The target is a helix-turn-helix DNA binding domain protein: MLRDLIQHAGGLGAGVHFAPIHDEPDLLGYFLPNRRIIVVKLGLTSAQSRWVLAHECGHAFYHHRCSGMSANDAAERQANAYAARLLIDPREYARLEAINPDQHWLADEFGISVDGIFAYEAYCLTRLRGVTYTDARMGINQWAHRSVPA

The starting binder is a 64-residue minibinder with three helices: MDEQDKKDLREYLSLYERLMESDSPEEEAALNEEMAETYEKVPEEDEEEFFFAFLEQIEELLAQ

The two are predicted to dock like this:
């Protein structure tokens, strides 16, 4: 639910505003580091809004000073890894992935953008020699949960 | 802000408060759409003032 993510942002000292974003059609949200305000584009689906809001929470958590179009790749990876860990319980991922490993199906089950599943698998799982492990257990695809890189 | 913008800000804040209380994904999606419709009523030249007026309200809530 968006309300839980708004409360999470409040715990990080960040407010959340939903507003139009003009002149940048591909920008779905941003973080204003000086005011500590997260802006999420109005008119997104609930799944998109959850992913975007969680991503911007990542910028708030790490105190990133570059936001929007000028953010660097490392800061974006940190924010994506943060959002994926926030939105995806590794025990639920392992259980659901054992039923159906389809990434779009998994995204629907978590109620997030498929970008969240991509980020979780890229940054929060470990794949070693064709075997992937999770903190919870080995599943059908044998995924592993790993910490966000320090 | 003129009186119409103040009315729209009150409507937007009411929708935001309902969003914070909702347990329904369907209601969440409907509230997001209503918030967008409310924002569309604000003339583009007034959007910056509206944006900062809302931020002031959120910053007050965080200070509590």
């Amino acid at each position: 639910m968006l309300r839980d993510l708004i409360q999470h942002a409040g715990g990080l000292g960040a407010g959340v505003h939903f507003a139009p974003i003009h002149d940048e059609p591909d920008l779905l949200g941003y973080f204003l580091p000086n005011r500590r305000i997260i802006v999420v584009k109005l008119g997104l689906t609930s799944a998109q809004s959850r992913w975007v809001l969680a991503h911007e929470c990542g910028h708030a958590f790490y105190h990133h000073r570059c936001s929007g179009m000028s953010a660097n790749d490392a800061a974006e990876r940190q924010a994506n890894a943060y959002a994926a860990r926030l939105l995806i319980d590794p025990r639920e991922y392992a259980r659901l992935e054992a039923i159906n490993p389809d990434q779009h199906w998994l995204a629907d089950e978590f109620g997030i953008s498929v970008d969240g599943i991509f980020a979780y698998e890229a940054y929060c799982l470990t794949r070693l020699r064709g075997v992937t492990y999770t903190d919870a257990r080995m599943g059908i695809n044998q995924w592993a949960h790993r910490s966000v890189p320090a | 802000m003129d009186e119409q913008d103040k009315k729209d800000l009150r409507e937007y804040l009411s929708l935001y408060e309902r969003l914070m209380e909702s347990d329904s994904p369907e209601e969440e999606a409907a509230l997001n759409e209503e918030m967008a419709e409310t924002y569309e009523k604000v003339p583009e030249e007034d959007e910056e003032e509206f944006f900062f007026a809302f931020l002031e309200q959120i910053e007050e809530l965080l200070a509590q």

The site centers on target strands carrying H17, F18, A19, I37 and V39. Around them lie the target's N-terminal M1, L2, R3 and I6, its loop residues H22, R35, L42 and G43, and its helical S46 and R50. All structures and effects on binding here are computed predictions, not measurements.

Each trial alters the working design, the best so far, and is compared with it. Residues belong to the binder unless marked as the target's.

Problem 1. F52W enlarges a helix 3 ring that rests against target R35. Is the predicted effect on binding a gain, a loss or neutral?

Solution. A predicted loss. W52 still lies against target R35, so the contacts do not explain the decline. F52 stays.

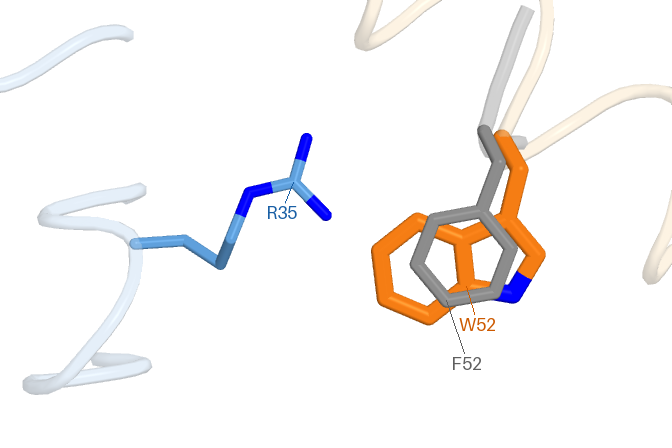
F52W beside target R35, with the old side chain gray, the new one orange and the target blue. The close-ups each come from a single predicted structure, whose polar contacts are dashed; the discussion ignores those that don't recur across predictions.

Problem 2. This trial combines S22D, S24Q, P25Q and F52L. The S22 backbone hydrogen-bonds to target R3, S24 grazes target M1, P25 rests on that methionine, and F52 meets target R35. Is the variant predicted to bind more strongly?

Solution. No, it appears to bind far more weakly and is dropped. It has no reliable modelled placement, so the damage cannot be traced to any one substitution.

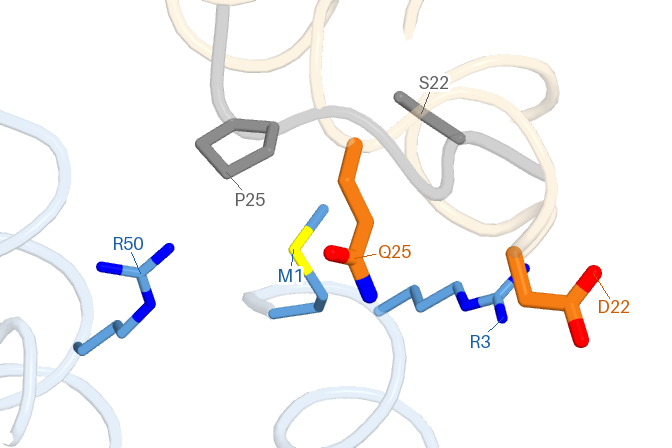
P25Q and S22D overlaid on the working design, near target M1, R3 and R50.

Problem 3. Y16W, S22Y, A36L and Y39I come together. Y16 touches target I6 and F18 and hydrogen-bonds to the target V16 backbone. S22 meets target R3, A36 target L42, and Y39 target H17, A19, P20 and L42. True or false: the variant is predicted to bind less tightly.

Solution. True, predicted binding is far weaker, and the set is discarded. No dependable pose emerges. Enlarging three side chains while removing a broadly engaged ring may spoil the fit.

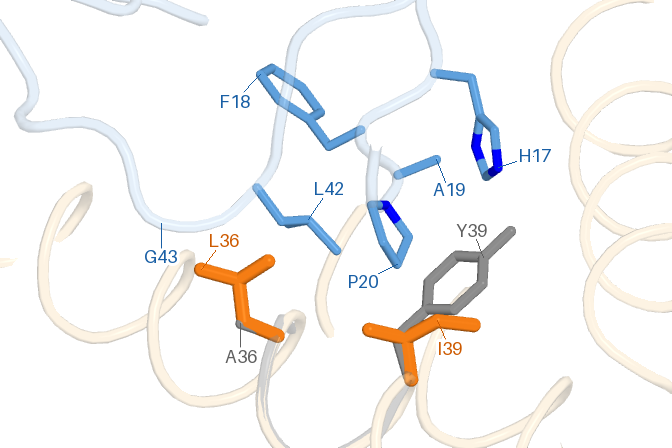
Y39I and A36L overlaid on the working design, near target H17, A19, P20 and L42.

Problem 4. The substitutions are L19D, E28M, M35Y and A36M. L19 and M35 press on target F18, and A36 on target L42. E28 touches target M1, hydrogen-bonds to target S46 and the target L2 backbone, and pairs with target R50. Would predicted binding be better or worse?

Solution. Far worse in the prediction, and none is kept. The new contacts are uncertain. Plausibly, aspartate suits the target's phenyl ring poorly and methionine cannot replace glutamate's polar bonds, but neither effect is isolated.

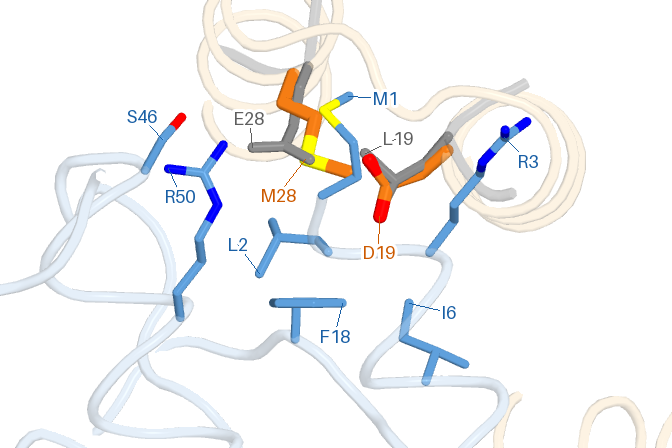
E28M and L19D overlaid on the working design, near target L2, F18, S46 and R50.

Problem 5. F51Y adds a hydroxyl to a helix 3 ring nestled among target H17, A19, L32 and V39. What is the expected net effect on binding?

Solution. A net loss is expected, so F51 stays. Y51 keeps target H17 and V39 but loses target A19 and L32, while M20 leaves target Q7. The hydroxyl probably fits poorly in this largely nonpolar patch.

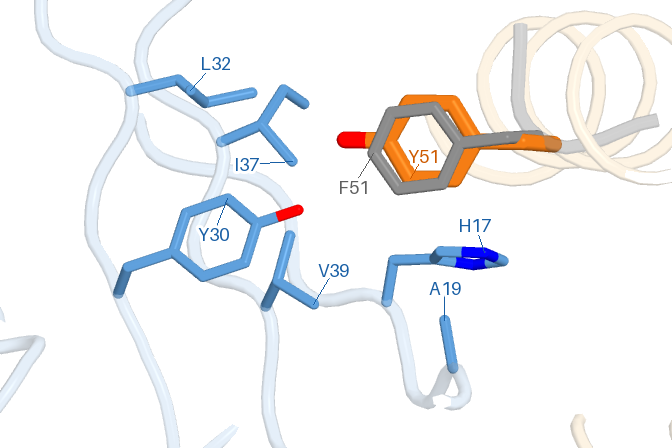
F51Y among target H17, A19, L32 and V39.

Problem 6. This trial makes S24L, E47Q, F54D and L55Y. S24 brushes target M1, E47 hydrogen-bonds to target H22, F54 leans on target H17, and L55 on target H17 and I37. Label the predicted binding change as gain, loss or neutral.

Solution. A predicted loss, so the set is dropped. Q47 and Y55 keep their partners, D54 hydrogen-bonds to target H17, and L24 has no lasting contact. L62 gains target I6, but contacts with target Q7 and G15 disappear, as does E59's salt bridge to target R35. These losses may outweigh the additions.

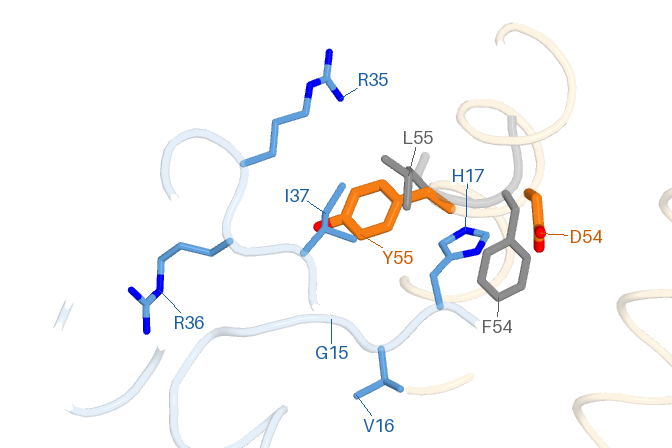
L55Y and F54D near target H17, R35 and I37.

Problem 7. D23I replaces a loop aspartate that forms a salt bridge with target R3. Is the variant predicted to bind more strongly?

Solution. No, it is predicted to bind more weakly, and D23 stays. I23 only skims target M1 and R3, while Y12's packing and Y39's hydrogen bond with target H17 vanish. Losing the charge pair is the likely cost.

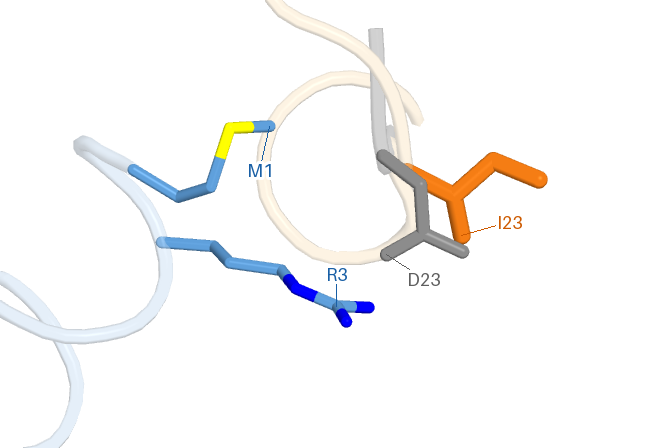
D23I beside target M1 and R3.

Problem 8. S22V, S24M, E44T and F51V are combined. The S22 backbone bonds to target R3, S24 and E44 graze target M1 and H22 respectively, and F51 covers target H17, A19, L32 and V39. True or false: modelled binding is less tight.

Solution. True, it is modelled as weaker, and nothing is kept. V51 reaches only target H17, V22 brushes target M1, and M24 and T44 have no steady partners. E48 gains a salt bridge to target R35, but packing against target M1 and H22 recedes. Valine may be too short at 51, though the other substitutions could contribute.

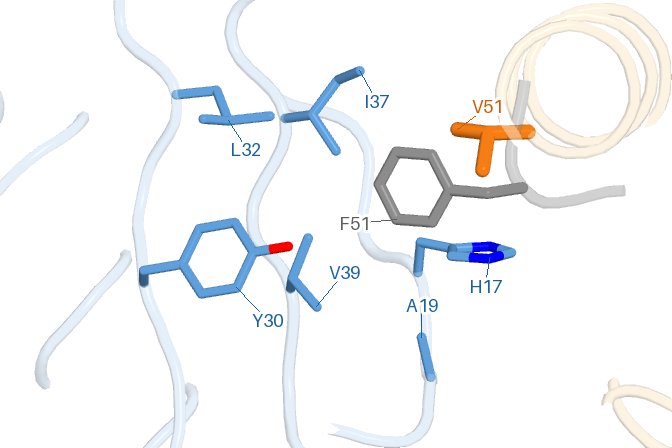
F51V among target H17, A19, L32 and V39.

Problem 9. Consider Y12L, P25E, I58V and L62T. Y12 touches target H17 and hydrogen-bonds to the target F18 backbone. P25 rests on target M1 and I58 on target G15, while L62 skims target G10, A14 and G15. Would predicted binding be better or worse?

Solution. Neither; it is predicted to be about the same, so the working design stands. E25 forms a salt bridge with target R50 and M35 gains target L42. L12, V58 and T62 make little or no contact, and helix 1 loses packing against target R3 and I6. The gains and losses may cancel.

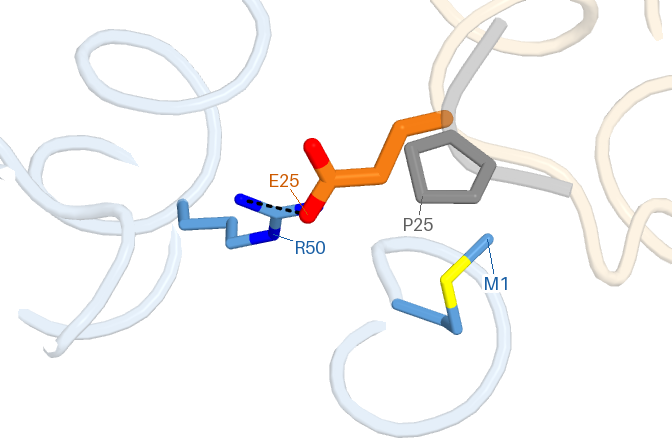
P25E beside target M1 and R50.

Problem 10. F51N puts a small amide in place of the ring against target H17, A19, L32 and V39. What is the computed net effect on binding?

Solution. A computed net loss, so F51 remains. N51 contacts only target H17, forming a hydrogen bond as Y39 loses its own, and F52 leaves target R35. Together with F51Y, this suggests the patch favors a large, wholly nonpolar side chain.

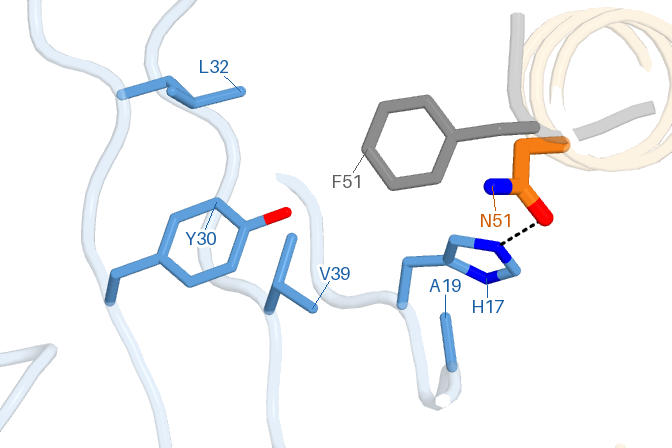
F51N among target H17, A19, L32 and V39.

Problem 11. N32D alters a helix 2 amide that hydrogen-bonds to the target G43 backbone. Label the predicted binding change as gain, loss or neutral.

Solution. A large predicted loss, and N32 stays. The variant cannot be placed with confidence. Asparagine can donate a hydrogen bond to a backbone carbonyl, whereas the similarly sized aspartate cannot and may be repelled.

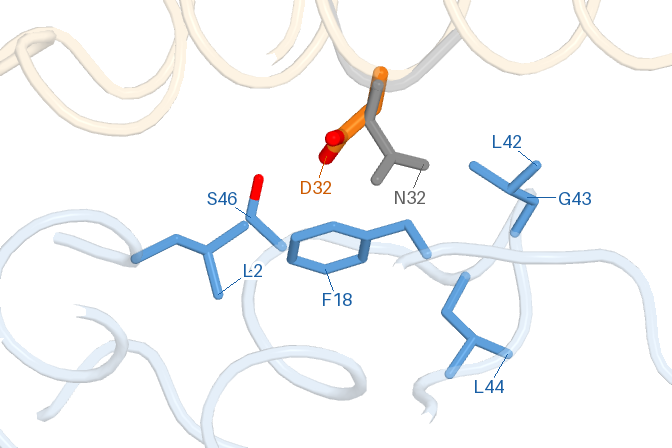
N32D overlaid on the working design, near target L42, G43 and L44.

Problem 12. D23M swaps the salt-bridge partner of target R3 for a flexible, neutral side chain. Is stronger binding predicted?

Solution. No, weaker binding is predicted, and D23 is retained. M23 lies along target R3, but M20 loses target Q7, and Y12's packing and Y39's hydrogen bond with target H17 go. As with isoleucine, nonpolar contact seems a poor replacement for the charge.

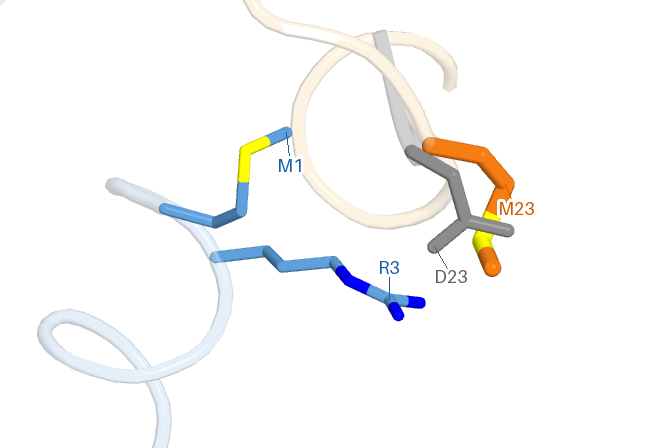
D23M beside target M1 and R3.

Problem 13. This trial joins E11Q, Y12H, M20L and F52W. E11 has no steady partner, Y12 engages target H17 and F18, M20 touches target R3, I6 and Q7, and F52 meets target R35. True or false: the variant is predicted to bind less tightly.

Solution. False; it is predicted to bind more tightly and becomes the working design. Q11 remains free, H12 grazes target F18 and L42, L20 keeps only target I6, and W52 stays on target R35. L19 takes over from Y16 against target I6, M35 gains target L42, and L55 loses target H17. Because F52W alone is unfavorable, the benefit probably involves the helix 1 substitutions, perhaps through repacking, but none can be singled out.

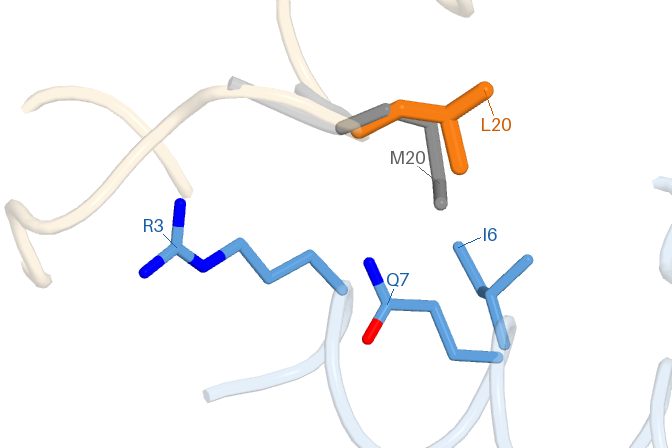
M20L beside target R3, I6 and Q7.

Problem 14. The substitutions are H12F, S22D, P25E and I58M. H12 lightly touches target F18 and L42, and S22 target M1 and R3. P25 sits against target M1 and I58 against target G15. Would modelled binding be better or worse?

Solution. It is modelled as worse, and the set is dropped. F12 presses on target F18 and L42, the D22 backbone bonds to target R3, E25 pairs with target R50, and M58 makes only glancing contact. Meanwhile N32's hydrogen bond moves from target G43 to target L44, L19 loses target I6, and M35 loses target L42. The new contacts may come at the price of a shifted fit.

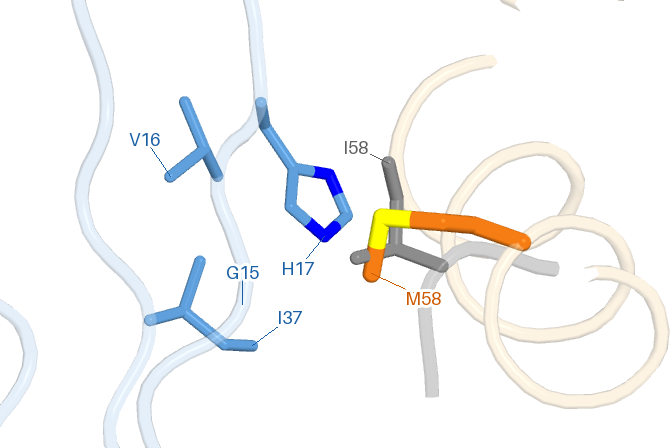
I58M near target G15, V16, H17 and I37.

Problem 15. E17R reverses the charge of a helix 1 residue with no regular target contact. What net effect on binding is expected?

Solution. Essentially none is expected, and E17 stays. R17 also finds no partner, which probably explains why its charge matters little.

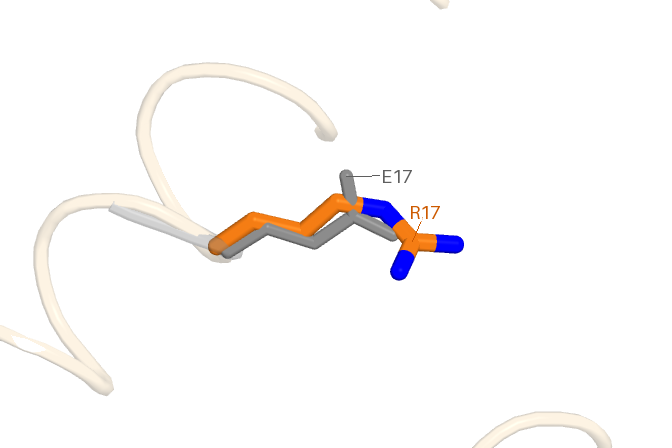
E17R, with no target residue close enough to draw.

Problem 16. F54L replaces a helix 3 ring that leans on target H17. Label the predicted binding change as gain, loss or neutral.

Solution. A predicted gain, and F54L joins the working design. L54 has no stable target contact, but its neighbor L55 regains target H17. L19, M35 and I58 lose target I6, F18 and G15 respectively. The smaller side chain may let helix 3 settle better, though the contacts alone do not explain the gain.

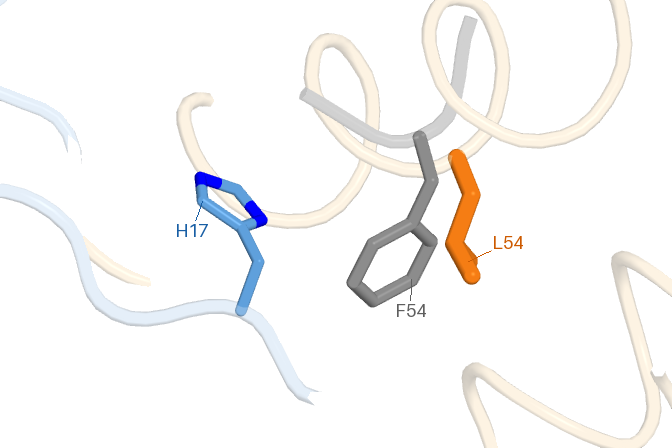
F54L beside target H17.

Problem 17. D23P, E28D, F51Y and L55V come together. D23 pairs with target R3, E28 engages target M1, L2 and S46, F51 covers target A19 and V39, and L55 meets target H17 and I37. Is the variant predicted to bind more strongly?

Solution. No, far weaker binding is predicted, and none is kept. The pose is too uncertain to read. Removing the charge at 23 and introducing Y51 are each unfavorable in earlier trials, and shortening residues 28 and 55 may add to the cost.

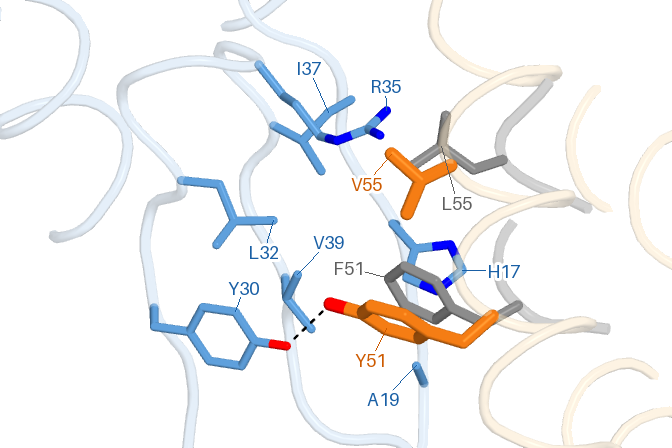
F51Y and L55V near target H17, A19, I37 and V39.

Problem 18. This trial makes L20I, S22A, N32E and E47D. L20 rests on target I6, S22 skims target M1 and R3, and N32 and E47 hydrogen-bond to target G43 and H22 respectively. True or false: predicted binding is less tight.

Solution. True, it is predicted to be far weaker, so the working design stands. E32 trades target G43 for contact with target F18 and a hydrogen bond to target S49, while D47 scarcely reaches target H22. The I20 and A22 backbones bond to target R3, M35 regains target F18, and P25 loses target M1. Given N32D, an acid at 32 is a likely cause, though it is not isolated here.

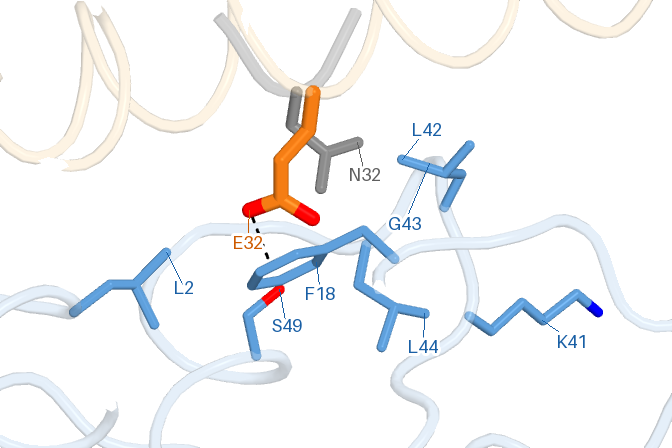
N32E near target F18, G43 and S49.

The best design overall carries E11Q, Y12H, M20L, F52W and F54L, and is predicted to bind far better than the start, with a confidently modelled interface: MDEQDKKDLRQHLSLYERLLESDSPEEEAALNEEMAETYEKVPEEDEEEFFWALLEQIEELLAQ

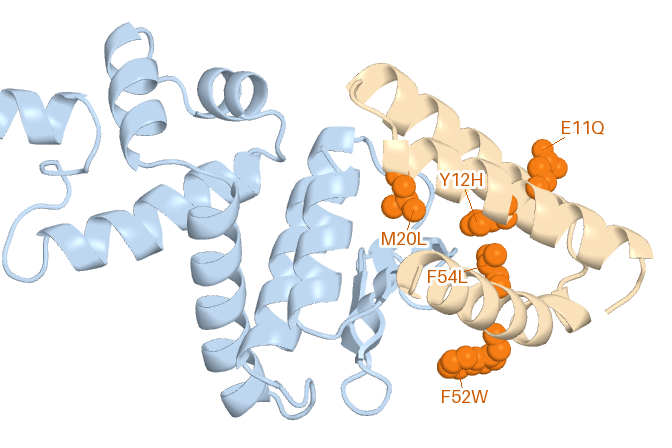
The final complex, with the target pale blue, the binder pale orange and side chains that differ from the start as orange spheres.

The predictions favor a nonpolar center bordered by well-placed polar groups. Single substitutions give the clearest preferences: phenylalanine at 51 against target A19 and V39, asparagine at 32 for the target G43 backbone, and aspartate at 23 opposite target R3. At 54, leucine is favored over phenylalanine despite making less contact.

Other positions are tested only in combination, so their needs are less certain. In the best design, Y16 and L19 cover target F18, L20 and L62 meet target I6, A36 and Y39 flank target L42, and L55 and I58 lie against target H17. Glutamates at 28 and 47 have the reach to hydrogen-bond to target S46 and H22 respectively.

The predictions disfavor an acid at 32, a nonpolar residue at 23, and a smaller or more polar side chain at 51. They generally favor keeping these anchors intact over adding contacts at their expense.